User: The target is a bacterial toxin: MRNKRIEFNTEKNDWLKKERGISFEEVIRAIESEAGLLDDVQHSLHKHQHVFVINMRGYAYNVPYVEDEEKIFLKTAYPSRKAKKIYKLK

The starting nanobody, numbered sequentially along its chain, is: DVQLVESGGGLVQPGGSLRLSCAASGRSFSKRDMGWFRQAPGKAREFVVAILWDGFTFDAVSLEGRFTISRDNAKNTVYLQINSLRPEDTAVYYCASSEEDGDDDPYAPEAYAYWGQGTLVTVSS

In silico complex, binder last:
Amino acid sequence: MRNKRIEFNTEKNDWLKKERGISFEEVIRAIESEAGLLDDVQHSLHKHQHVFVINMRGYAYNVPYVEDEEKIFLKTAYPSRKAKKIYKLK
Amino acid sequence: DVQLVESGGGLVQPGGSLRLSCAASGRSFSKRDMGWFRQAPGKAREFVVAILWDGFTFDAVSLEGRFTISRDNAKNTVYLQINSLRPEDTAVYYCASSEEDGDDDPYAPEAYAYWGQGTLVTVSS
């Protein structure tokens, strides 16, 4: 039931740390926490992808991902003003 | 349709400060995310800072907090305050605007539909 591993591109992770001050490790902790995972929805622009919506540092982030039988692959993470409003974060 | 005009660029000495302005035309300024990007000679355009229309700001961590964005919705204007200027800050600085109610990655150039012509900042040798 929670057999799928979560993977990501390590170069993208390094870039996120360096430029945005966030990491996929932090994102994964939010996905796996009770208060951190807000939703899991279909991507509005890339219909074959899904998006985790997470609370991270008091702001909402969209985390686009793809999934196969064995794994979830995280593509990126970025802040979302609409999600912050929808999930009533301050 | 939105038009953006940057101003305030010029020649400054290292350690100095400079304030850039971006005047926006068009409707619904208060419902648009705004960003600043820059392009140094021979380099790719890079993200500097953004202000979302809910007031939250996001900056490039590598710029060490030296770049501050603000907006004045009554004047349809976005500002970029640059402090502790360094020679590597020499670049053309571009103002960018999302579509109305846009909600895309504010760090990504693709989130922004409208771009200014840019203003050159030169930090002396």

Expert: All structures and effects on binding discussed here come from computational prediction, not from measurement.

User: The first candidate is Leu52Asp, in the nanobody's CDR2, where the leucine rests against the toxin's Arg81. What happens?

Expert: It is predicted to bind more weakly than the starting design, which stays as the current lead. No reliable binding arrangement emerges. Aspartate looks like a natural partner for arginine, but arginine also has a long hydrocarbon stem, and a nonpolar neighbor may suit it better here.

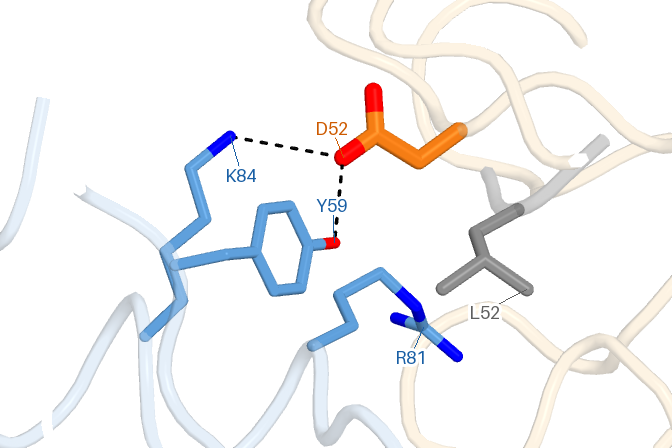
Leu52Asp is shown with the old side chain in gray, the new one in orange, and the toxin's Tyr59, Arg81 and Lys84 in blue. Only one of the repeated predictions is pictured each time, with dashes for its possible hydrogen bonds; a bond that most other predictions lack is treated as absent in the text.

User: In CDR3, Asp103 hydrogen-bonds to the toxin's Ser80 and the backbone of Arg81, and touches Lys82. How does Asp103Tyr fare?

Expert: It scores below the current lead, and its placement on the toxin is uncertain. A compact carboxylate suits hydrogen-bond donors beside a lysine, and a bulky, neutral ring probably cannot reproduce that fit.

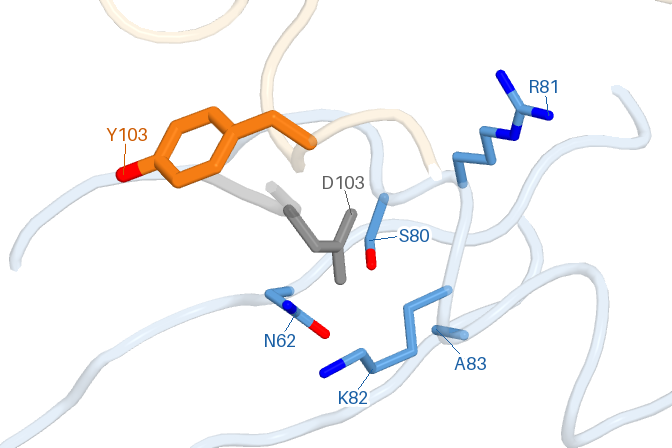
Asp103Tyr is shown with the toxin's Asn62, Ser80, Arg81 and Lys82.

User: What about Phe58Val with Asp105Arg? Phe58, in CDR2, lies against the toxin's Tyr59 and Pro79. Asp105, in CDR3, forms a salt bridge with its Arg20 and touches Tyr78.

Expert: This is expected to be a much weaker binder, with no dependable model of the complex. Valine offers less surface than a ring, and the new arginine would face another positive charge. Either could be responsible.

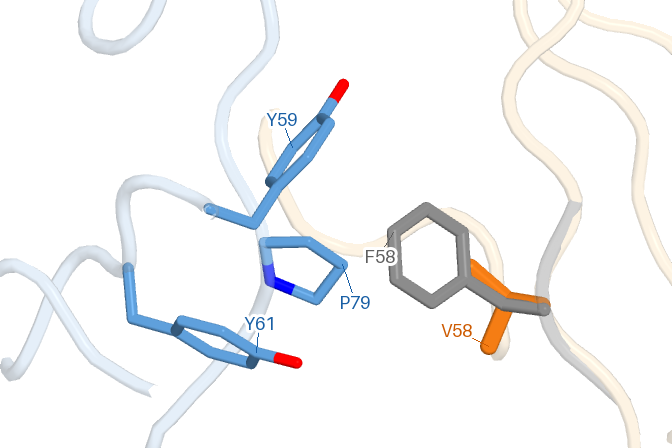
Phe58Val is overlaid on the earlier design's pose, with the toxin's Tyr59, Tyr61 and Pro79.

User: Phe56, in CDR2, contacts the toxin's Tyr59 and Lys84. What does Phe56Asp do?

Expert: It scores about level with the current lead and is not kept. The aspartate still touches Tyr59, hydrogen-bonds to it and forms a salt bridge with Lys84. Meanwhile, the nanobody's Asp54 loses its own hydrogen bond to Tyr59, so gains and losses may cancel.

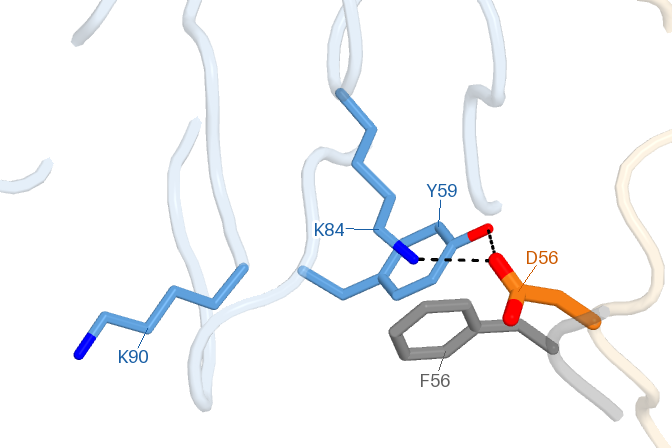
Phe56Asp is shown with the toxin's Tyr59, Lys84 and Lys90.

User: And Asp105Gly alone, at the residue that pairs with the toxin's Arg20 and leans on Tyr78?

Expert: Predicted binding is far weaker, and the nanobody has no well-defined position. Glycine removes the side chain and loosens the backbone. This suggests that the aspartate anchors CDR3, probably through its charge pairing with Arg20.

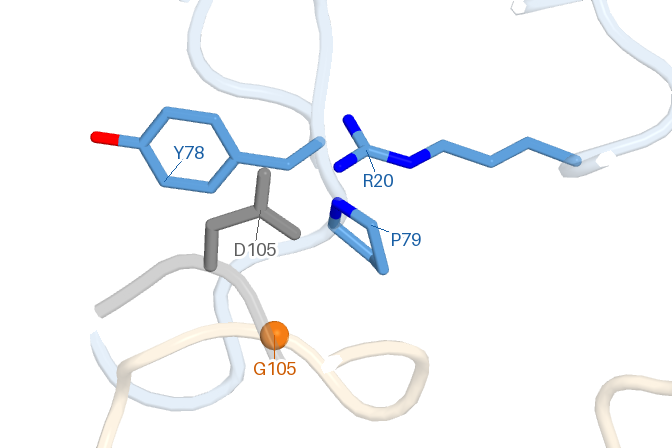
Asp105Gly is shown with the toxin's Arg20, Tyr78 and Pro79.

User: Suppose Asp105Val comes with Pro106Leu. That changes Arg20's partner and the neighboring proline, which sits against the toxin's Tyr78 and Pro79.

Expert: The pair scores far below the current lead and gives no trustworthy complex. Valine cannot form the salt bridge, and leucine lacks proline's hold on the backbone. The loss of aspartate might be enough, so the proline's share is unknown.

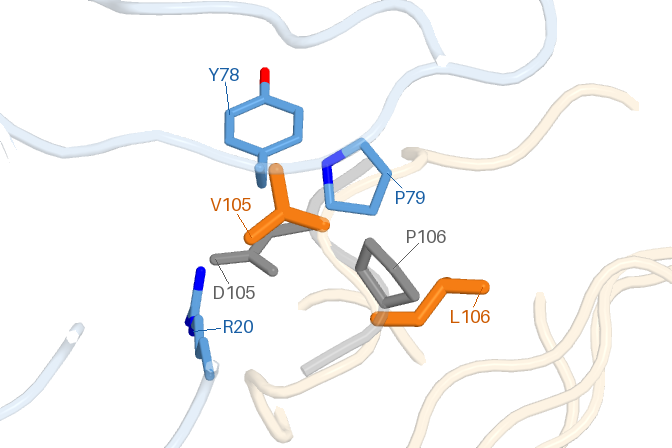
Asp105Val and Pro106Leu are overlaid on the earlier design's pose, with the toxin's Arg20, Tyr78 and Pro79.

User: Tyr107, in CDR3, lies against the toxin's Arg20 and Pro79. How does Tyr107Phe compare?

Expert: It is expected to be a much weaker binder, and its docking is unresolved. Only a hydroxyl is removed, so that group appears to matter. The contacts do not explain why, since the tyrosine shows no hydrogen bond to the toxin.

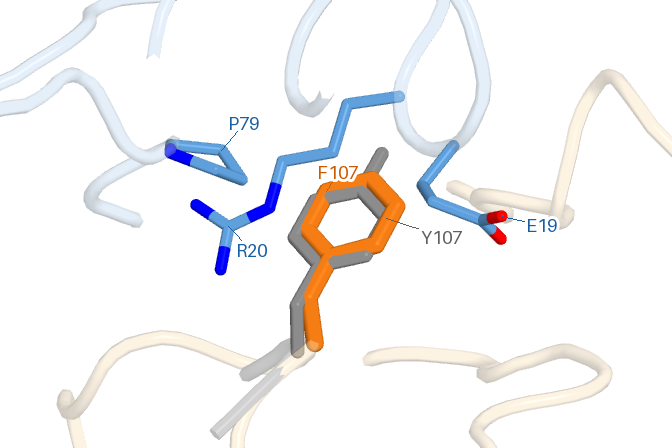
Tyr107Phe is shown with the toxin's Glu19, Arg20 and Pro79.

User: Trp53, in CDR2, rests on the toxin's Arg81. What comes of Trp53Glu?

Expert: The candidate is predicted to bind more tightly and becomes the current lead. Glutamate keeps contact with Arg81 and adds a salt bridge to the toxin's Lys85. Nearby, the nanobody's Glu100 gains a backbone hydrogen bond to Arg81, Phe56 trades Lys84 for Pro79, and Phe58 leaves Tyr59. A flexible acid probably complements this positively charged patch better than tryptophan does.

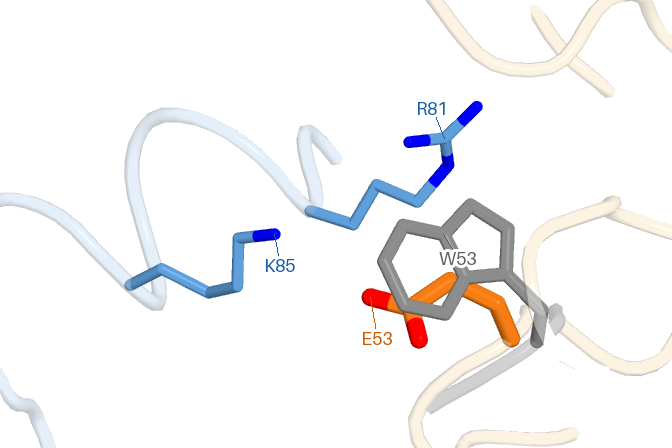
Trp53Glu is shown with the toxin's Arg81 and Lys85.

User: With Glu53 in place, Phe56 touches the toxin's Tyr59 and Pro79. What does Phe56Asp do now?

Expert: This time it scores below the current lead and is dropped. Asp56 again bonds to Tyr59 and pairs with Lys84, and Glu53 gains a salt bridge to Arg81. However, position 56 loses Pro79, Leu52 loses contact with Tyr59, and Asp54 loses its hydrogen bond there. The ring may be worth more now that it reaches Pro79, so a substitution's effect can depend on its neighbors.

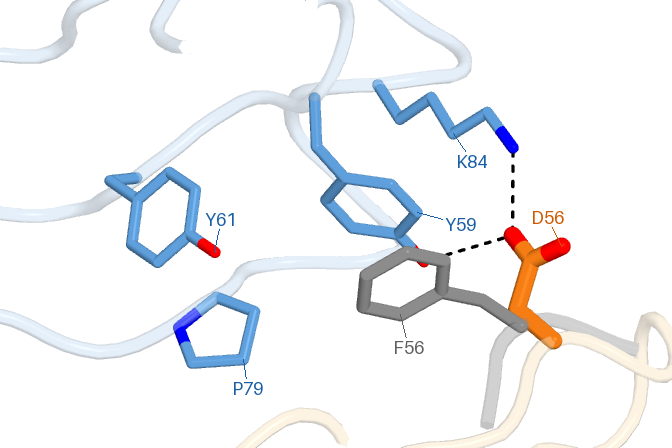
Phe56Asp is shown with the toxin's Tyr59, Tyr61, Pro79 and Lys84.

User: What about Gly102Asp with Asp104Arg, in CDR3? The backbone of Gly102 hydrogen-bonds to the toxin's Arg81, while Asp104 only grazes its Leu45 and Tyr78.

Expert: Together they are expected to make a stronger binder, and both join the current lead. Asp102 keeps the backbone bond, Arg104 just brushes Tyr78, and Glu100 loses its bond to Arg81. These contacts do not account for the gain. Moving a negative charge toward Arg81 may help, but neither substitution can be credited alone.

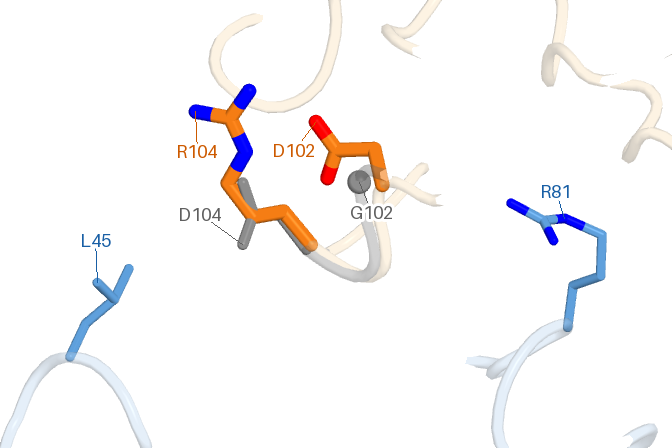
Gly102Asp and Asp104Arg are shown with the toxin's Leu45 and Arg81.

User: Asp54, in CDR2, touches the toxin's Tyr59 and hydrogen-bonds to it. How does Asp54Glu fare?

Expert: It falls far below the current lead in score. Glutamate loses Tyr59 and only skims Arg81 and Lys84, although Asp103 picks up a bond to the Arg81 backbone. The charge is unchanged, so the likely problem is reach: one extra carbon carries the carboxylate out of position.

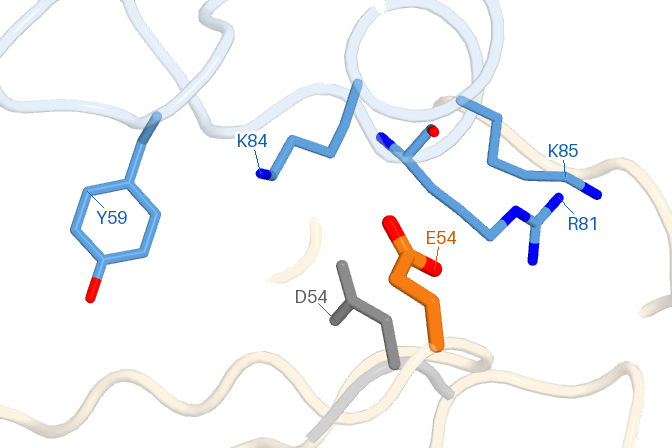
Asp54Glu is shown with the toxin's Tyr59, Arg81, Lys84 and Lys85.

User: In CDR1, Asp33 forms a salt bridge with the toxin's Arg81. What is the prediction for Asp33Tyr?

Expert: It scores above the current lead and takes its place. The tyrosine makes no consistent contact with the toxin. Instead, Asp54 now lies against Arg81 and forms the salt bridge, and Tyr107 gains contact with Tyr78. Glu53 loses its bridge to Lys85, Asp102 its bond to Arg81, and Pro106 its contact with Pro79. The benefit seems indirect, perhaps because Arg81 is freed to pair with Asp54.

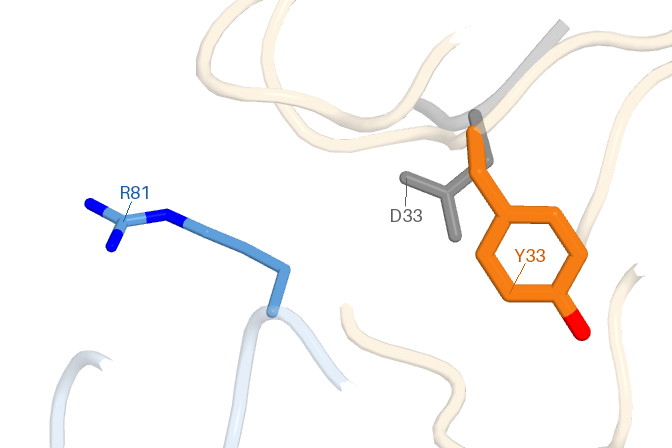
Asp33Tyr is shown with the toxin's Arg81.

User: And Phe56Pro with Phe58Met? Both rings touch the toxin's Pro79, and Phe56 also meets Tyr59.

Expert: This candidate is predicted to bind much more weakly. Pro56 keeps only Tyr59, and Met58 still reaches Pro79. Elsewhere, Leu52 loses Arg81 and Tyr107 loses Tyr78. Flat rings may cover this surface better, or proline may distort CDR2, but the two effects cannot be separated.

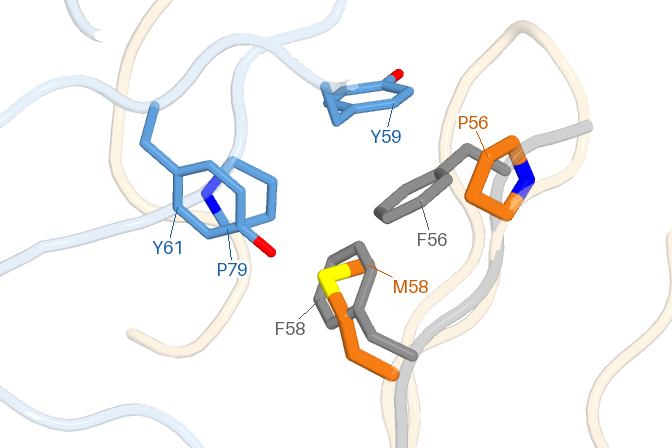
Phe56Pro and Phe58Met are shown with the toxin's Tyr59, Tyr61 and Pro79.

User: Leu52 now nestles among the toxin's Tyr59, Pro79 and Arg81. What happens with Leu52Ile?

Expert: The expected result is a far weaker binder. Isoleucine retains only Arg81, and Asp54 loses its hydrogen bond and close contact with Tyr59. New contacts to Arg81 from the nanobody's Lys31, Tyr33 and Glu53 do not compensate. Isoleucine branches closer to the backbone, so together with the aspartate result, this suggests that the site needs leucine's shape as well as its nonpolar character.

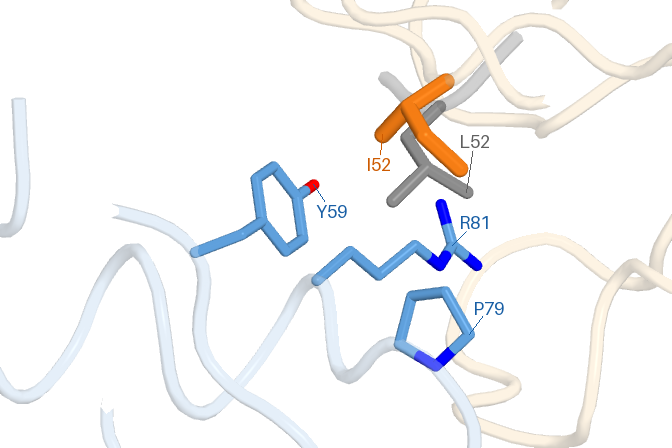
Leu52Ile is shown with the toxin's Tyr59, Pro79 and Arg81.

User: How about Phe58Trp with Pro106Met? Phe58 touches the toxin's Pro79, and Pro106 touches its Tyr78.

Expert: They score far below the current lead. Tryptophan spreads across Tyr59, Tyr61 and Pro79, while methionine meets Pro79 instead of Tyr78. Phe56 loses Pro79, and Tyr107 loses Tyr78. The larger ring may displace its neighbors, or CDR3 may miss proline's rigidity. Broader contact at one position need not improve the whole interface.

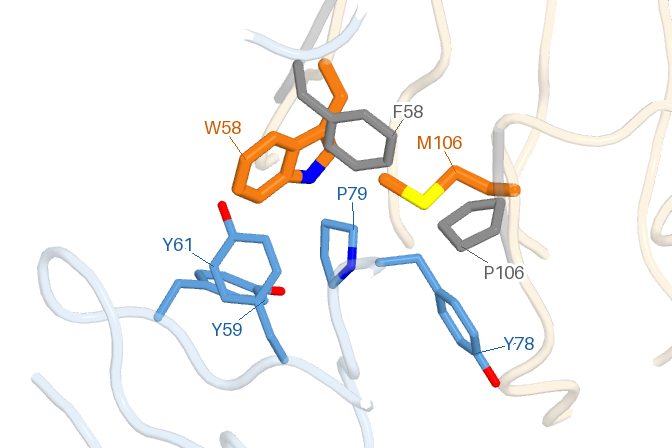
Phe58Trp and Pro106Met are shown with the toxin's Tyr59, Tyr61, Tyr78 and Pro79.

User: Consider Phe58Asp with Asp105Ser. Phe58 rests on the toxin's Pro79, and Asp105 pairs with Arg20 while touching Tyr78.

Expert: Binding is predicted to be much weaker. Asp58 hardly reaches Arg20 or Pro79. Ser105 keeps Tyr78 but has no salt bridge, and the nanobody's framework residue Phe47 now meets Arg20. The outcome fits the other replacements of Asp105, though losing the ring at 58 may contribute too.

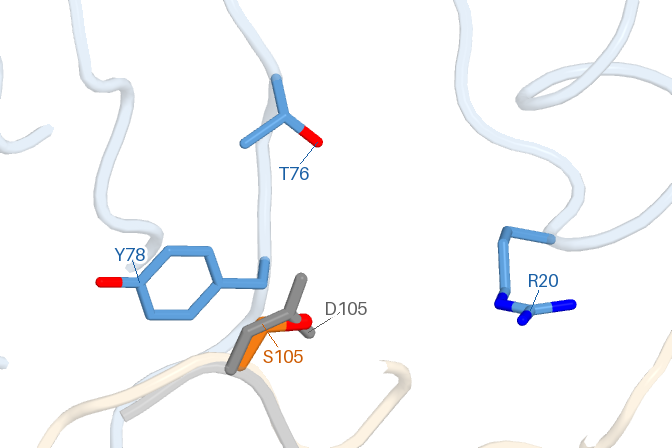
Asp105Ser is shown with the toxin's Arg20, Thr76 and Tyr78.

User: Tyr107 now lies against the toxin's Arg20, Tyr78 and Pro79. What does Tyr107Asp give?

Expert: It scores far below the current lead, with no credible placement on the toxin. Although Arg20 is close by, a short acid probably cannot replace a broad ring that spans an arginine, a tyrosine and a proline.

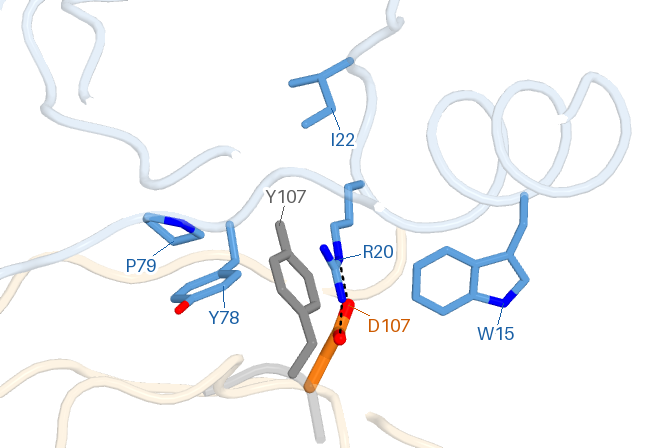
Tyr107Asp is shown with the toxin's Trp15, Arg20, Ile22, Tyr78 and Pro79.

User: And Tyr107Phe in this background, starting from those same contacts?

Expert: It is expected to be a weaker binder, though the drop is smaller than it was in the starting design. Phenylalanine keeps Arg20 and Pro79 but loses Tyr78, and the nanobody's Ser62 loses its hydrogen bond to the toxin's Glu19. The hydroxyl may help seat the ring, but its exact role remains unclear.

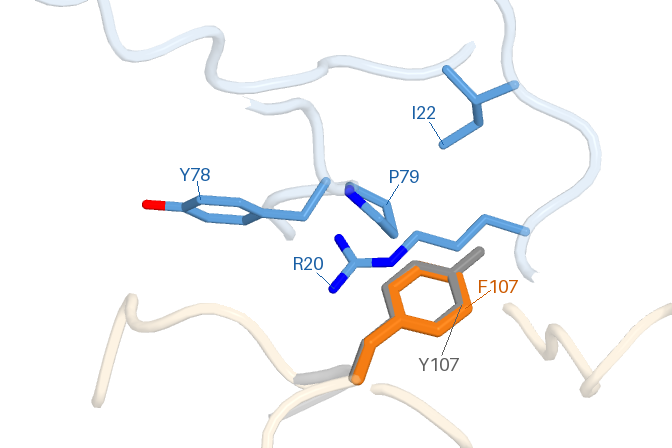
Tyr107Phe is shown with the toxin's Arg20, Ile22, Tyr78 and Pro79.

User: Which design comes out best overall?

Expert: The one carrying Asp33Tyr, Trp53Glu, Gly102Asp and Asp104Arg. It is predicted to bind much more tightly than the starting nanobody, and its interface is modelled with confidence.

Its sequence is: DVQLVESGGGLVQPGGSLRLSCAASGRSFSKRYMGWFRQAPGKAREFVVAILEDGFTFDAVSLEGRFTISRDNAKNTVYLQINSLRPEDTAVYYCASSEEDDDRDPYAPEAYAYWGQGTLVTVSS

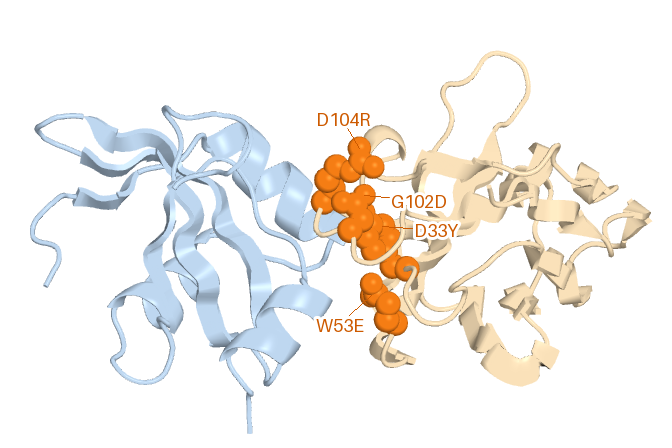
The final complex is shown with the toxin in pale blue, the nanobody in pale orange, and the side chains that differ from the start as orange spheres.

User: What does this toxin want from a binder?

Expert: The predictions favor nonpolar cover over the toxin's Tyr59, Tyr78 and Pro79, flanked by well-placed acids facing its Arg20 and Arg81.

In CDR2, that means leucine at 52, a short aspartate at 54 bonding to Tyr59 and Arg81, and glutamate over tryptophan at 53. In CDR3, Asp103 hydrogen-bonds to the toxin's Asn62 and Ser80, Asp105 pairs with Arg20, and position 107 prefers tyrosine with its hydroxyl. Phe56, Phe58 and Pro106 complete the cover, although the last two are only ever changed alongside another residue. The framework's Val61 and Ser62 hold the toxin's Glu19, but are untested. Tyr33 and the Asp102 and Arg104 pair are favored despite having no steady contact in the final model.

The predictions argue against removing the acid at 103 or 105, and against putting one at 52 or 107 simply because an arginine is near. They also disfavor seemingly conservative swaps at 52, 54 and 107, where exact shape and reach appear to matter as much as chemical class.